Scientist: The surface this antibody Fv covers lies on a thiol-disulfide isomerase, or thioredoxin, from Pseudomonadales. It takes in a tryptophan- and cysteine-bearing loop, the helix that follows, and neighboring loops, helices and strands.

The target sequence is: MLNIWATWCLPCREEMPTLDSLQAQLGGEQFEVVALSVDHAGISVVEKFYRKTGIQHLRQYIDPSTLATSTLGIEGVPTTLLIDHNGREIGRLVGAAEWDSPAMMDLMTRAIDGIRN

The starting antibody is: VH: QVQLVQSGAEVKKPGSSVKVSCKASGGTLEFFLISWVRQAPGQGLEWMGWIEADDGKTNYAQKFQGRVIITADESSNTAYMELNSLKSEDTAVYYCAKIKYFYYFGDRKPYNMYMAIWGQGTMVTVSS VL: DIVLTQTPLSLPVSLGDQASISCRSSQSLLNSNGNNLLHWYLQKPGQSPKLLIYKASNRYSGVPDRFSGSGSGTDFTLKISRVEAEDLGVYFCSQMSYDTPSTFGAGTKLELK

Predicted complex (target, then binder):
């Protein structure tokens, strides 16, 4: 799962704890939540946000050039892509979500099980 | 999950003011865009304004400009709506609502806005 | 201000009926990004409004699939395929954007015959 966000994006900041929870519950060799920041100010603003909000399980990633977002046709934040083990996009959600909700947990669990099969 | 809990019903006299509170739980108010909407008895919904809670930036409906003050207090996780110079026509249920939105690159203003989560409402009665 | 006109204002139904509610906007609600900024809310008796449909056709979380929204530009429709008792109340269409005042339709009361 690839999440495109920025520290200045309020709906992004709001959903980040639910992504951290999803990573804590489902993260492993088959599944990772990659929260990719597009902040131009550098990784330090991401680190400050993680410390302030208590993010514990998400790794810190940044692409200040926005080259990856342009290549993937991402128009804004927050945007989340579900990517399979071959690097193919199999789903996209534009806007914030409650990523650790029971419905979302079930969806991601089924996606992971589909990879194993 | 985010919830919005509003202060209790109030009875006011014409010419006075009312201040309704909207306390957030299950989320951090600083990250919210909060809208205020009212509904007179037996009537439809009327938008009053919103606040970006992080920096206190407000936008008011023209009808309420000069009479409404919307504020946010990060320390209490609570937004407020104050309506001054009350008239009998201001008798209504007042709602707060959390707006969901999106940012397009190249323009840092909210897009695709809708009121996703509503408070329970606060009845304000203005009578002599 | 953008005026939203709902029809009908009152819609008597029997349980199990299909219901259809129209909302017409005085201006196009289709933005430059291809999104229709028209939303539907249900207010049950004694309750606050609750979001049903956002951006014309997207069901909000927890909303049953018997609710569907359609339309574009100036003409929008909310449909309920099989009305249940918990669907009774007043339905509002609404538009909201950063640069314009938010407005609501007058409401459609869905009630038993």
């Amino acid at each position: 799962m690839l999440n495109i966000w920025a520290t200045w994006c309020l709906p992004c900041r709001e959903e980040m704890p639910t992504l951290d929870s999803l990573q804590a519950q489902l993260g492993g060799e088959q599944f990772e939540v990659v929260a990719l920041s597009v902040d131009h100010a550098g990784i330090s603003v991401v680190e400050k946000f993680y410390r302030k909000t208590g993010i514990q399980h998400l790794r810190q990633y940044i692409d200040p050039s926005t080259l990856a977002t342009s290549t993937l046709g991402i128009e804004g934040v927050p945007t989340t892509l579900l990517i399979d083990h071959n690097g193919r996009e199999i789903g996209r959600l534009v806007g914030a979500a409650e990523w650790d909700s029971p419905a979302m947990m079930d969806l991601m669990t089924r996606a992971i099980d589909g990879i194993r099969n | 999950q985010v919830q919005l809990v509003q202060s209790g019903a109030e009875v006011k006299k014409p010419g006075s003011s009312v201040k309704v509170s909207c306390k957030a739980s299950g989320g951090t108010l600083e990250f919210f865009l909060i809208s205020w909407v009212r509904q007179a008895p037996g009537q439809g919904l009327e938008w009053m304004g919103w606040i970006e809670a992080d920096d206190g930036k407000t936008n008011y409906a023209q009808k309420f400009q000069g009479r409404v003050i919307i504020t946010a207090d990060e320390s209490s996780n609570t937004a407020y709506m104050e309506l001054n110079s009350l008239k009998s026509e201001d008798t209504a249920v007042y709602y707060c609502a959390k707006i969901k939105y999106f940012y397009y690159f190249g323009d840092r203003k909210p897009y695709n806005m809708y009121m996703a989560i509503w408070g329970q409402g606060t009845m304000v009665t203005v009578s002599s | 201000d953008i005026v939203l006109t709902q029809t009908p204002l009152s819609l008597p139904v029997s349980l199990g009926d299909q219901a259809s509610i129209s909302c017409r906007s005085s201006q196009s609600l289709l933005n430059s990004n291809g999104n229709n900024l028209l939303h539907w809310y249900l207010q049950k008796p004694g309750q606050s409004p609750k979001l049903l449909i956002y951006k014309a056709s997207n069901r909000y979380s927890g909303v049953p699939d018997r609710f569907s929204g359609s339309g574009s530009g100036t003409d929008f429709t909310l449909k309920i395929s099989r009305v249940e008792a918990e669907d009774l109340g007043v339905y509002f269409c609404s538009q909201m954007s950063y640069d314009t005042p938010s407005t609501f339709g007058a409401g459609t009361k869905l009630e038993l015959k």

Colleague: Everything said here about structure and binding comes from computed predictions rather than measurements. HC and LC mark the antibody's heavy and light chains, and numbering runs sequentially along each chain, not by an antibody scheme.

Scientist: The first step is HC T28R, in CDR-H1. What happens?

Colleague: It is predicted to be advantageous and becomes the baseline, the best design so far. Neither threonine nor arginine holds a steady contact with the target in this comparison, so the contacts don't explain the gain.

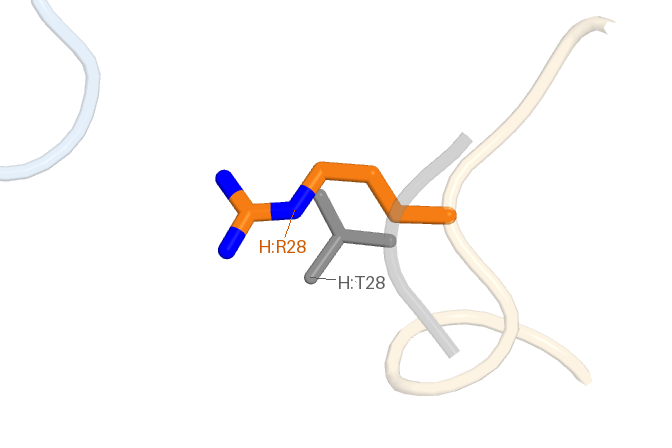
HC T28R, with the old side chain gray and the new one orange; target residues, blue in close-ups, are too distant to appear here. Throughout, dashed lines are the polar contacts of just the one model drawn; only those that persist from model to model count as bonds in the text.

Scientist: What about HC F102L, in CDR-H3?

Colleague: Predicted affinity is lower, so the baseline stays. HC Phe102 rests against target Gly76, Val77, Pro78 and Val94, whereas leucine only grazes the last three. A broad ring probably covers this nonpolar patch better than a smaller, branched side chain.

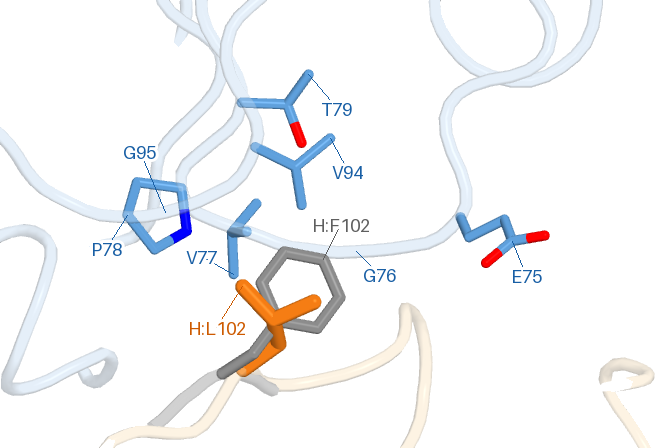
HC F102L beside target Gly76, Val77, Pro78, Val94 and their neighbors.

Scientist: And HC Y101H, one position earlier?

Colleague: That design is predicted to bind more tightly, and the mutation is carried forward. Tyrosine contacts target Pro11, while histidine meets both Leu10 and Pro11. The smaller ring may settle more closely against the start of this helix.

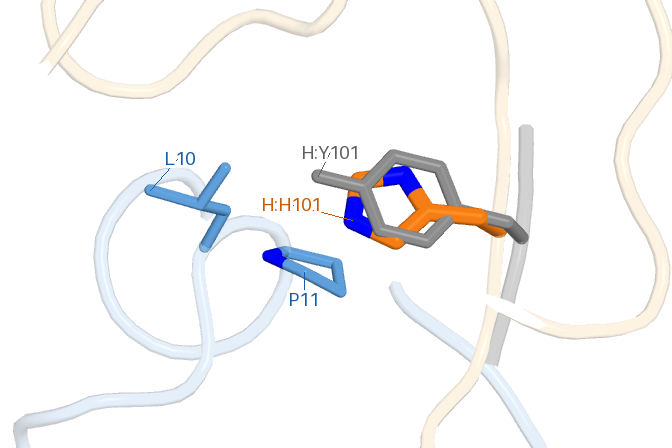
HC Y101H with target Leu10 and Pro11.

Scientist: How do HC F102L and HC Y103S fare together in CDR-H3?

Colleague: They are predicted to be severely damaging, and neither is kept. HC Leu102 retains only target Val94. HC Ser103 keeps the tyrosine's contacts with target Trp8 and Cys9 and its backbone hydrogen bond to Val77, but loses Pro11. Elsewhere, HC Glu30 loses its salt bridge to target Lys52, HC His101 leaves target Leu10, and HC Tyr104 leaves target Glu75. This step alone cannot divide the blame.

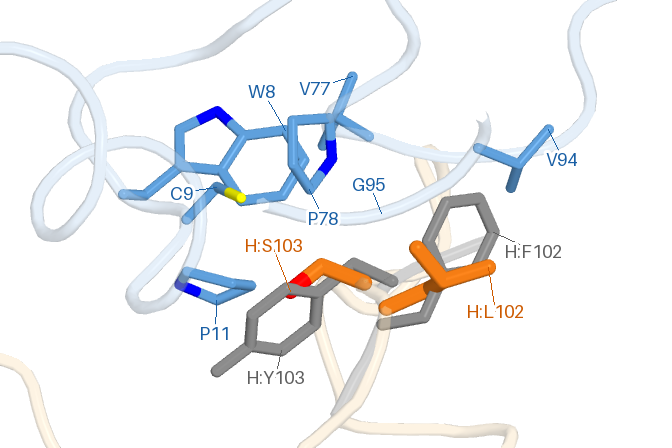
HC F102L and Y103S among target Trp8, Cys9, Pro11, Val77, Pro78, Val94 and Gly95.

Scientist: What does HC Y103S do by itself?

Colleague: Predicted affinity is much lower, so tyrosine stays. Serine still touches target Trp8 and bonds to the Val77 backbone, but gives up Cys9 and Pro11, and HC His101 again loses target Leu10. The backbone bond apparently cannot make up for the missing ring, which spreads over this largely nonpolar surface.

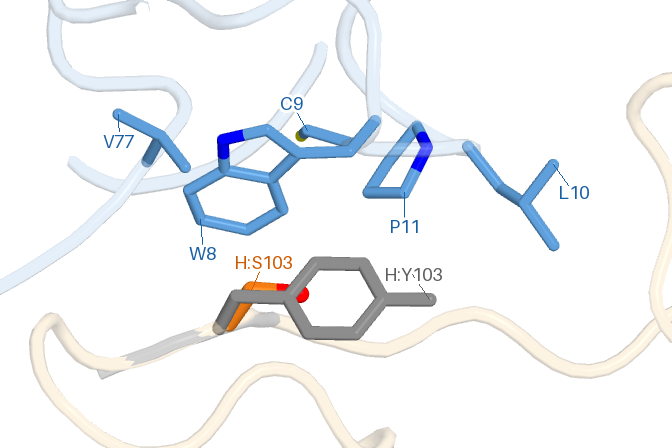
HC Y103S with target Trp8, Cys9, Leu10, Pro11 and Val77.

Scientist: This step pairs HC R28P in CDR-H1 with HC Y103W. What is the result?

Colleague: The pair is computed to be highly unfavorable and is dropped. In the current baseline, HC Arg28 lies against target Thr53 and hydrogen-bonds to its backbone; proline does neither. HC Trp103 keeps the tyrosine's contacts and adds target Leu10, while HC Phe102 gains target Gly95. Added contacts therefore guarantee nothing. The cost could come from losing arginine, from proline constraining its loop, or from tryptophan's bulk.

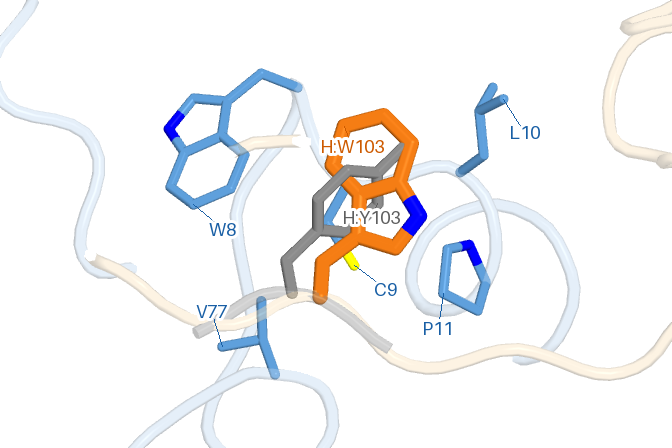
HC Y103W against target Trp8, Cys9, Leu10, Pro11 and Val77.

Scientist: And HC Y103S with HC F105L, also in CDR-H3?

Colleague: This design is predicted to bind far more weakly, leaving the baseline unchanged. HC Ser103 keeps only its backbone bond to target Val77, and HC Phe102 loses target Pro78. HC Leu105 preserves contacts with target Thr69, Ile74, Glu75 and Val77, including the backbone bond to Glu75, but trades Val38 and Gly76 for Trp8. Since the serine is very costly alone, leucine's own effect is unclear.

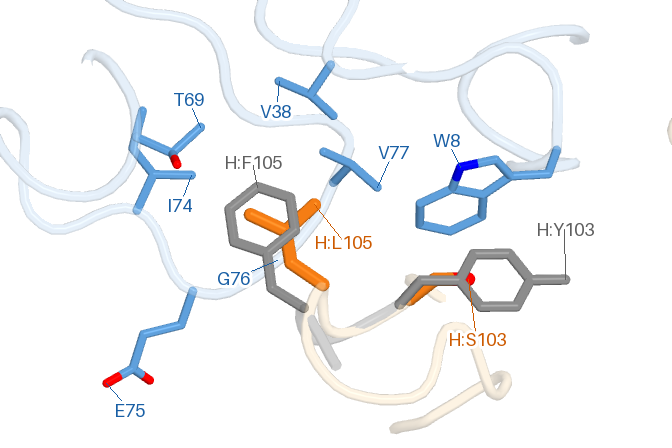
HC Y103S and F105L with target Trp8, Val38, Thr69 and Ile74 through Val77.

Scientist: What does HC F102L alone do now that the baseline carries HC His101?

Colleague: It is predicted to be strongly damaging, and phenylalanine stays. Leucine merely brushes target Pro11, Val77, Pro78 and Val94, and no longer reaches Gly76. HC Phe105 picks up target Ile4, which seemingly cannot replace the lost packing.

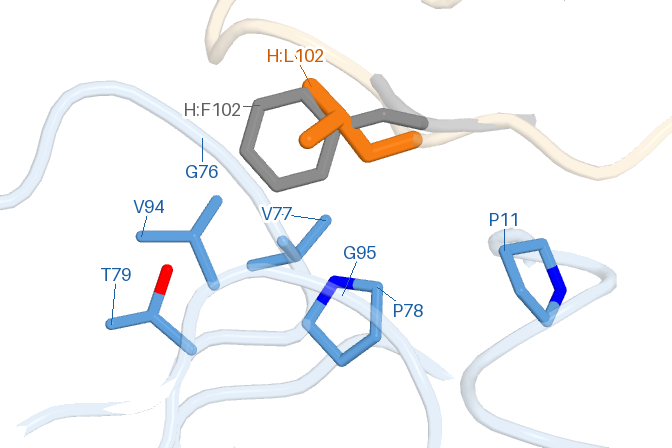
HC F102L near target Pro11, Gly76 through Thr79, Val94 and Gly95.

Scientist: How about HC Y104L, in the same loop?

Colleague: It is computed to be unfavorable and is not kept. Both side chains contact target Glu75, so the contacts offer no clear reason. Perhaps the flat ring covers the glutamate better or supports the loop's shape.

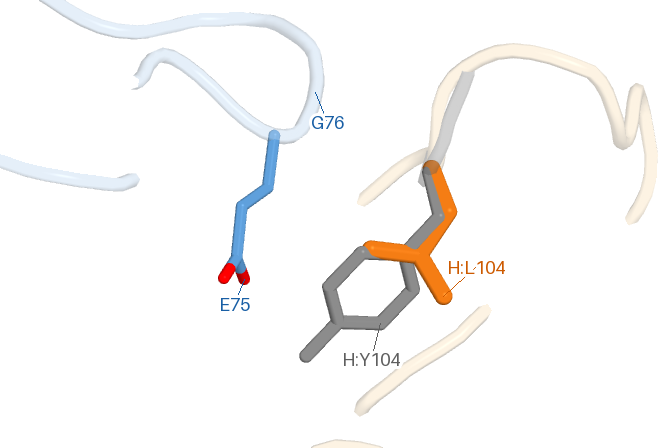
HC Y104L beside target Glu75 and Gly76.

Scientist: What comes of HC F32L in CDR-H1 together with LC L37A in CDR-L1?

Colleague: Predicted affinity is higher, and both mutations join the baseline. HC Leu32 sits against target Glu14 as phenylalanine does, and LC position 37 has no stable target contact before or after. The contacts leave the gain unexplained, and neither mutation can be credited separately.

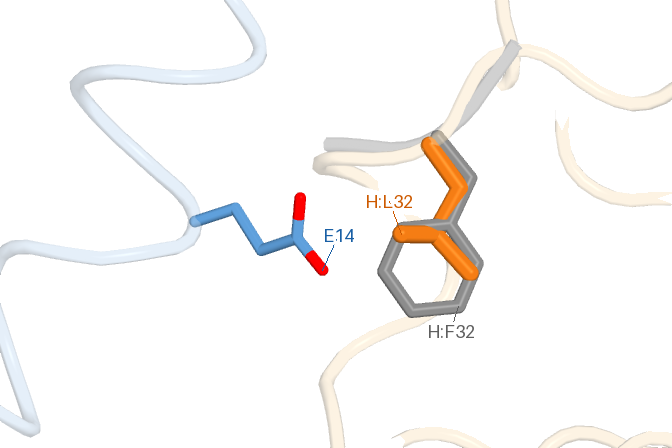
HC F32L with target Glu14.

Scientist: Back in CDR-H3, what about HC F102H with HC Y103F?

Colleague: The combination is predicted to be very damaging and is discarded. In the baseline, HC Phe102 covers target Gly76 through Pro78, Val94 and Gly95, while HC Tyr103 covers target Trp8, Cys9 and Pro11. The variant cannot be placed reliably, so its contacts are unknown. Histidine may be too small or polar for its patch, or the tyrosine hydroxyl may matter. Keeping both positions aromatic appears insufficient.

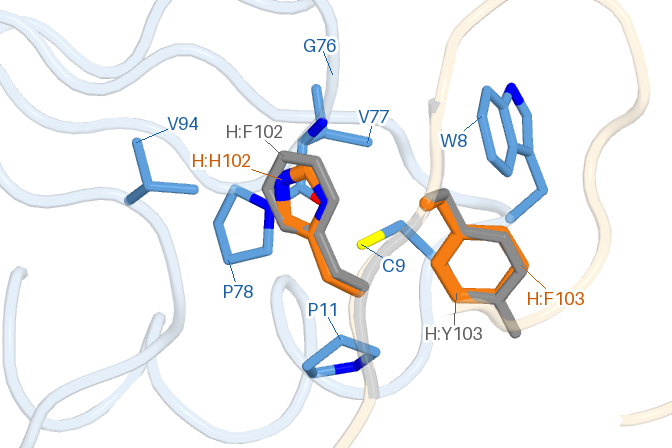
HC F102H and Y103F with target Trp8, Cys9, Pro11, Gly76 through Pro78, and Val94.

Scientist: And HC Y103S alone on this newer baseline?

Colleague: It is again predicted to bind much more weakly, and is rejected. Serine keeps target Trp8 and the Val77 backbone bond but loses Cys9 and Pro11. No other contacts disappear this time, which strengthens the inference that the tyrosine side chain itself matters.

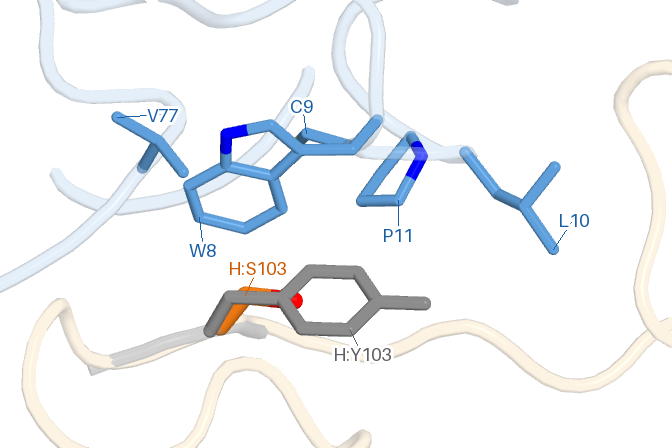
HC Y103S beside target Trp8 through Pro11 and Val77.

Scientist: What does HC A53G do in CDR-H2?

Colleague: It is predicted to be tolerated, with no clear gain, so alanine remains. Neither residue steadily touches the target. Neighboring HC Asp54 loses its salt bridge to target Arg13, suggesting that this pairing contributes little or that its loss is offset.

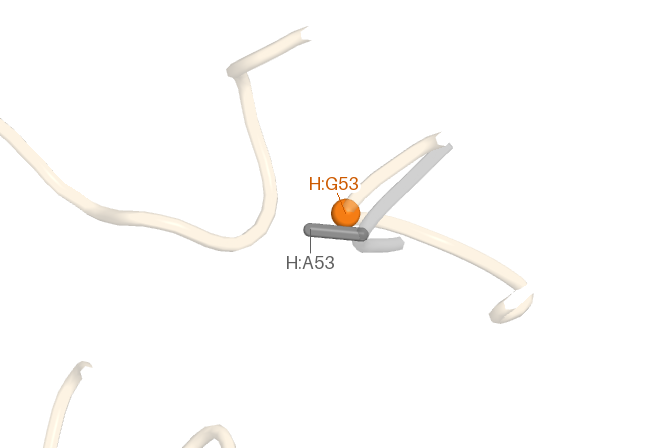
HC A53G, with no target residue near enough to draw.

Scientist: And HC L29I in CDR-H1 with HC K100R in CDR-H3?

Colleague: Predicted affinity is about the same, and the baseline stands. HC position 29 makes no consistent target contact either way, and arginine, like lysine, only skims target Ala96. That fits conservative mutations at the margin of an interface.

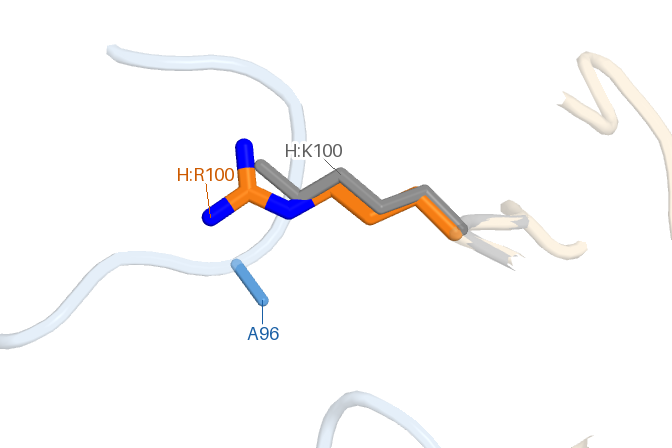
HC K100R near target Ala96.

Scientist: Which design is best overall?

Colleague: The one carrying HC T28R, HC F32L, HC Y101H and LC L37A. It is predicted to bind far more tightly than the start, with a confidently modelled interface.

Its sequence is: VH: QVQLVQSGAEVKKPGSSVKVSCKASGGRLEFLLISWVRQAPGQGLEWMGWIEADDGKTNYAQKFQGRVIITADESSNTAYMELNSLKSEDTAVYYCAKIKHFYYFGDRKPYNMYMAIWGQGTMVTVSS VL: DIVLTQTPLSLPVSLGDQASISCRSSQSLLNSNGNNALHWYLQKPGQSPKLLIYKASNRYSGVPDRFSGSGSGTDFTLKISRVEAEDLGVYFCSQMSYDTPSTFGAGTKLELK

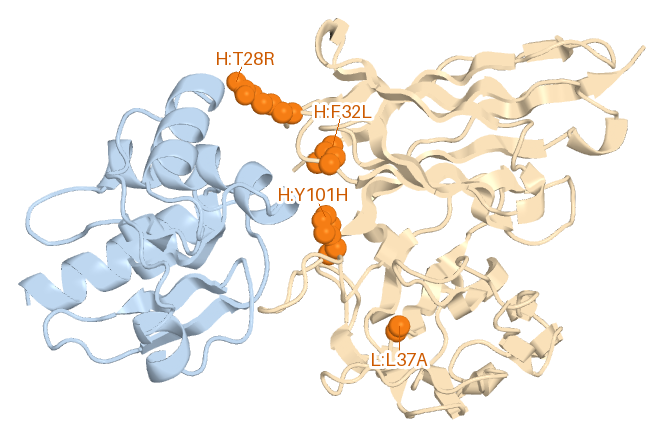
The whole final complex, with the target pale blue, the antibody pale orange, and side chains that differ from the start as orange spheres.

Scientist: So what does this target want from a binder?

Colleague: The predictions favor an aromatic CDR-H3 laid across nonpolar patches and hydrogen-bonded to exposed backbone. The clearest preferences are HC Phe102 on the target's Val77, Pro78 and Val94 patch, and HC Tyr103 over target Trp8, Cys9 and Pro11. HC Tyr103 and Phe105 pair their backbones with target Val77 and Glu75, respectively, though the need for a ring at HC 105 is not isolated. Histidine is favored over tyrosine at HC 101, and tyrosine over leucine at HC 104.

Around that core, arginine is favored over threonine at HC 28, near target Thr53, and the smaller HC Leu32 and LC Ala37 are favored as a pair. HC Lys98 forms a salt bridge with target Glu14, of untested importance, while the one from HC Asp54 to target Arg13 looks dispensable. Above all, the predictions argue against replacing the rings at HC 102 to 104 with smaller nonaromatic side chains, even when the backbone hydrogen bonds survive.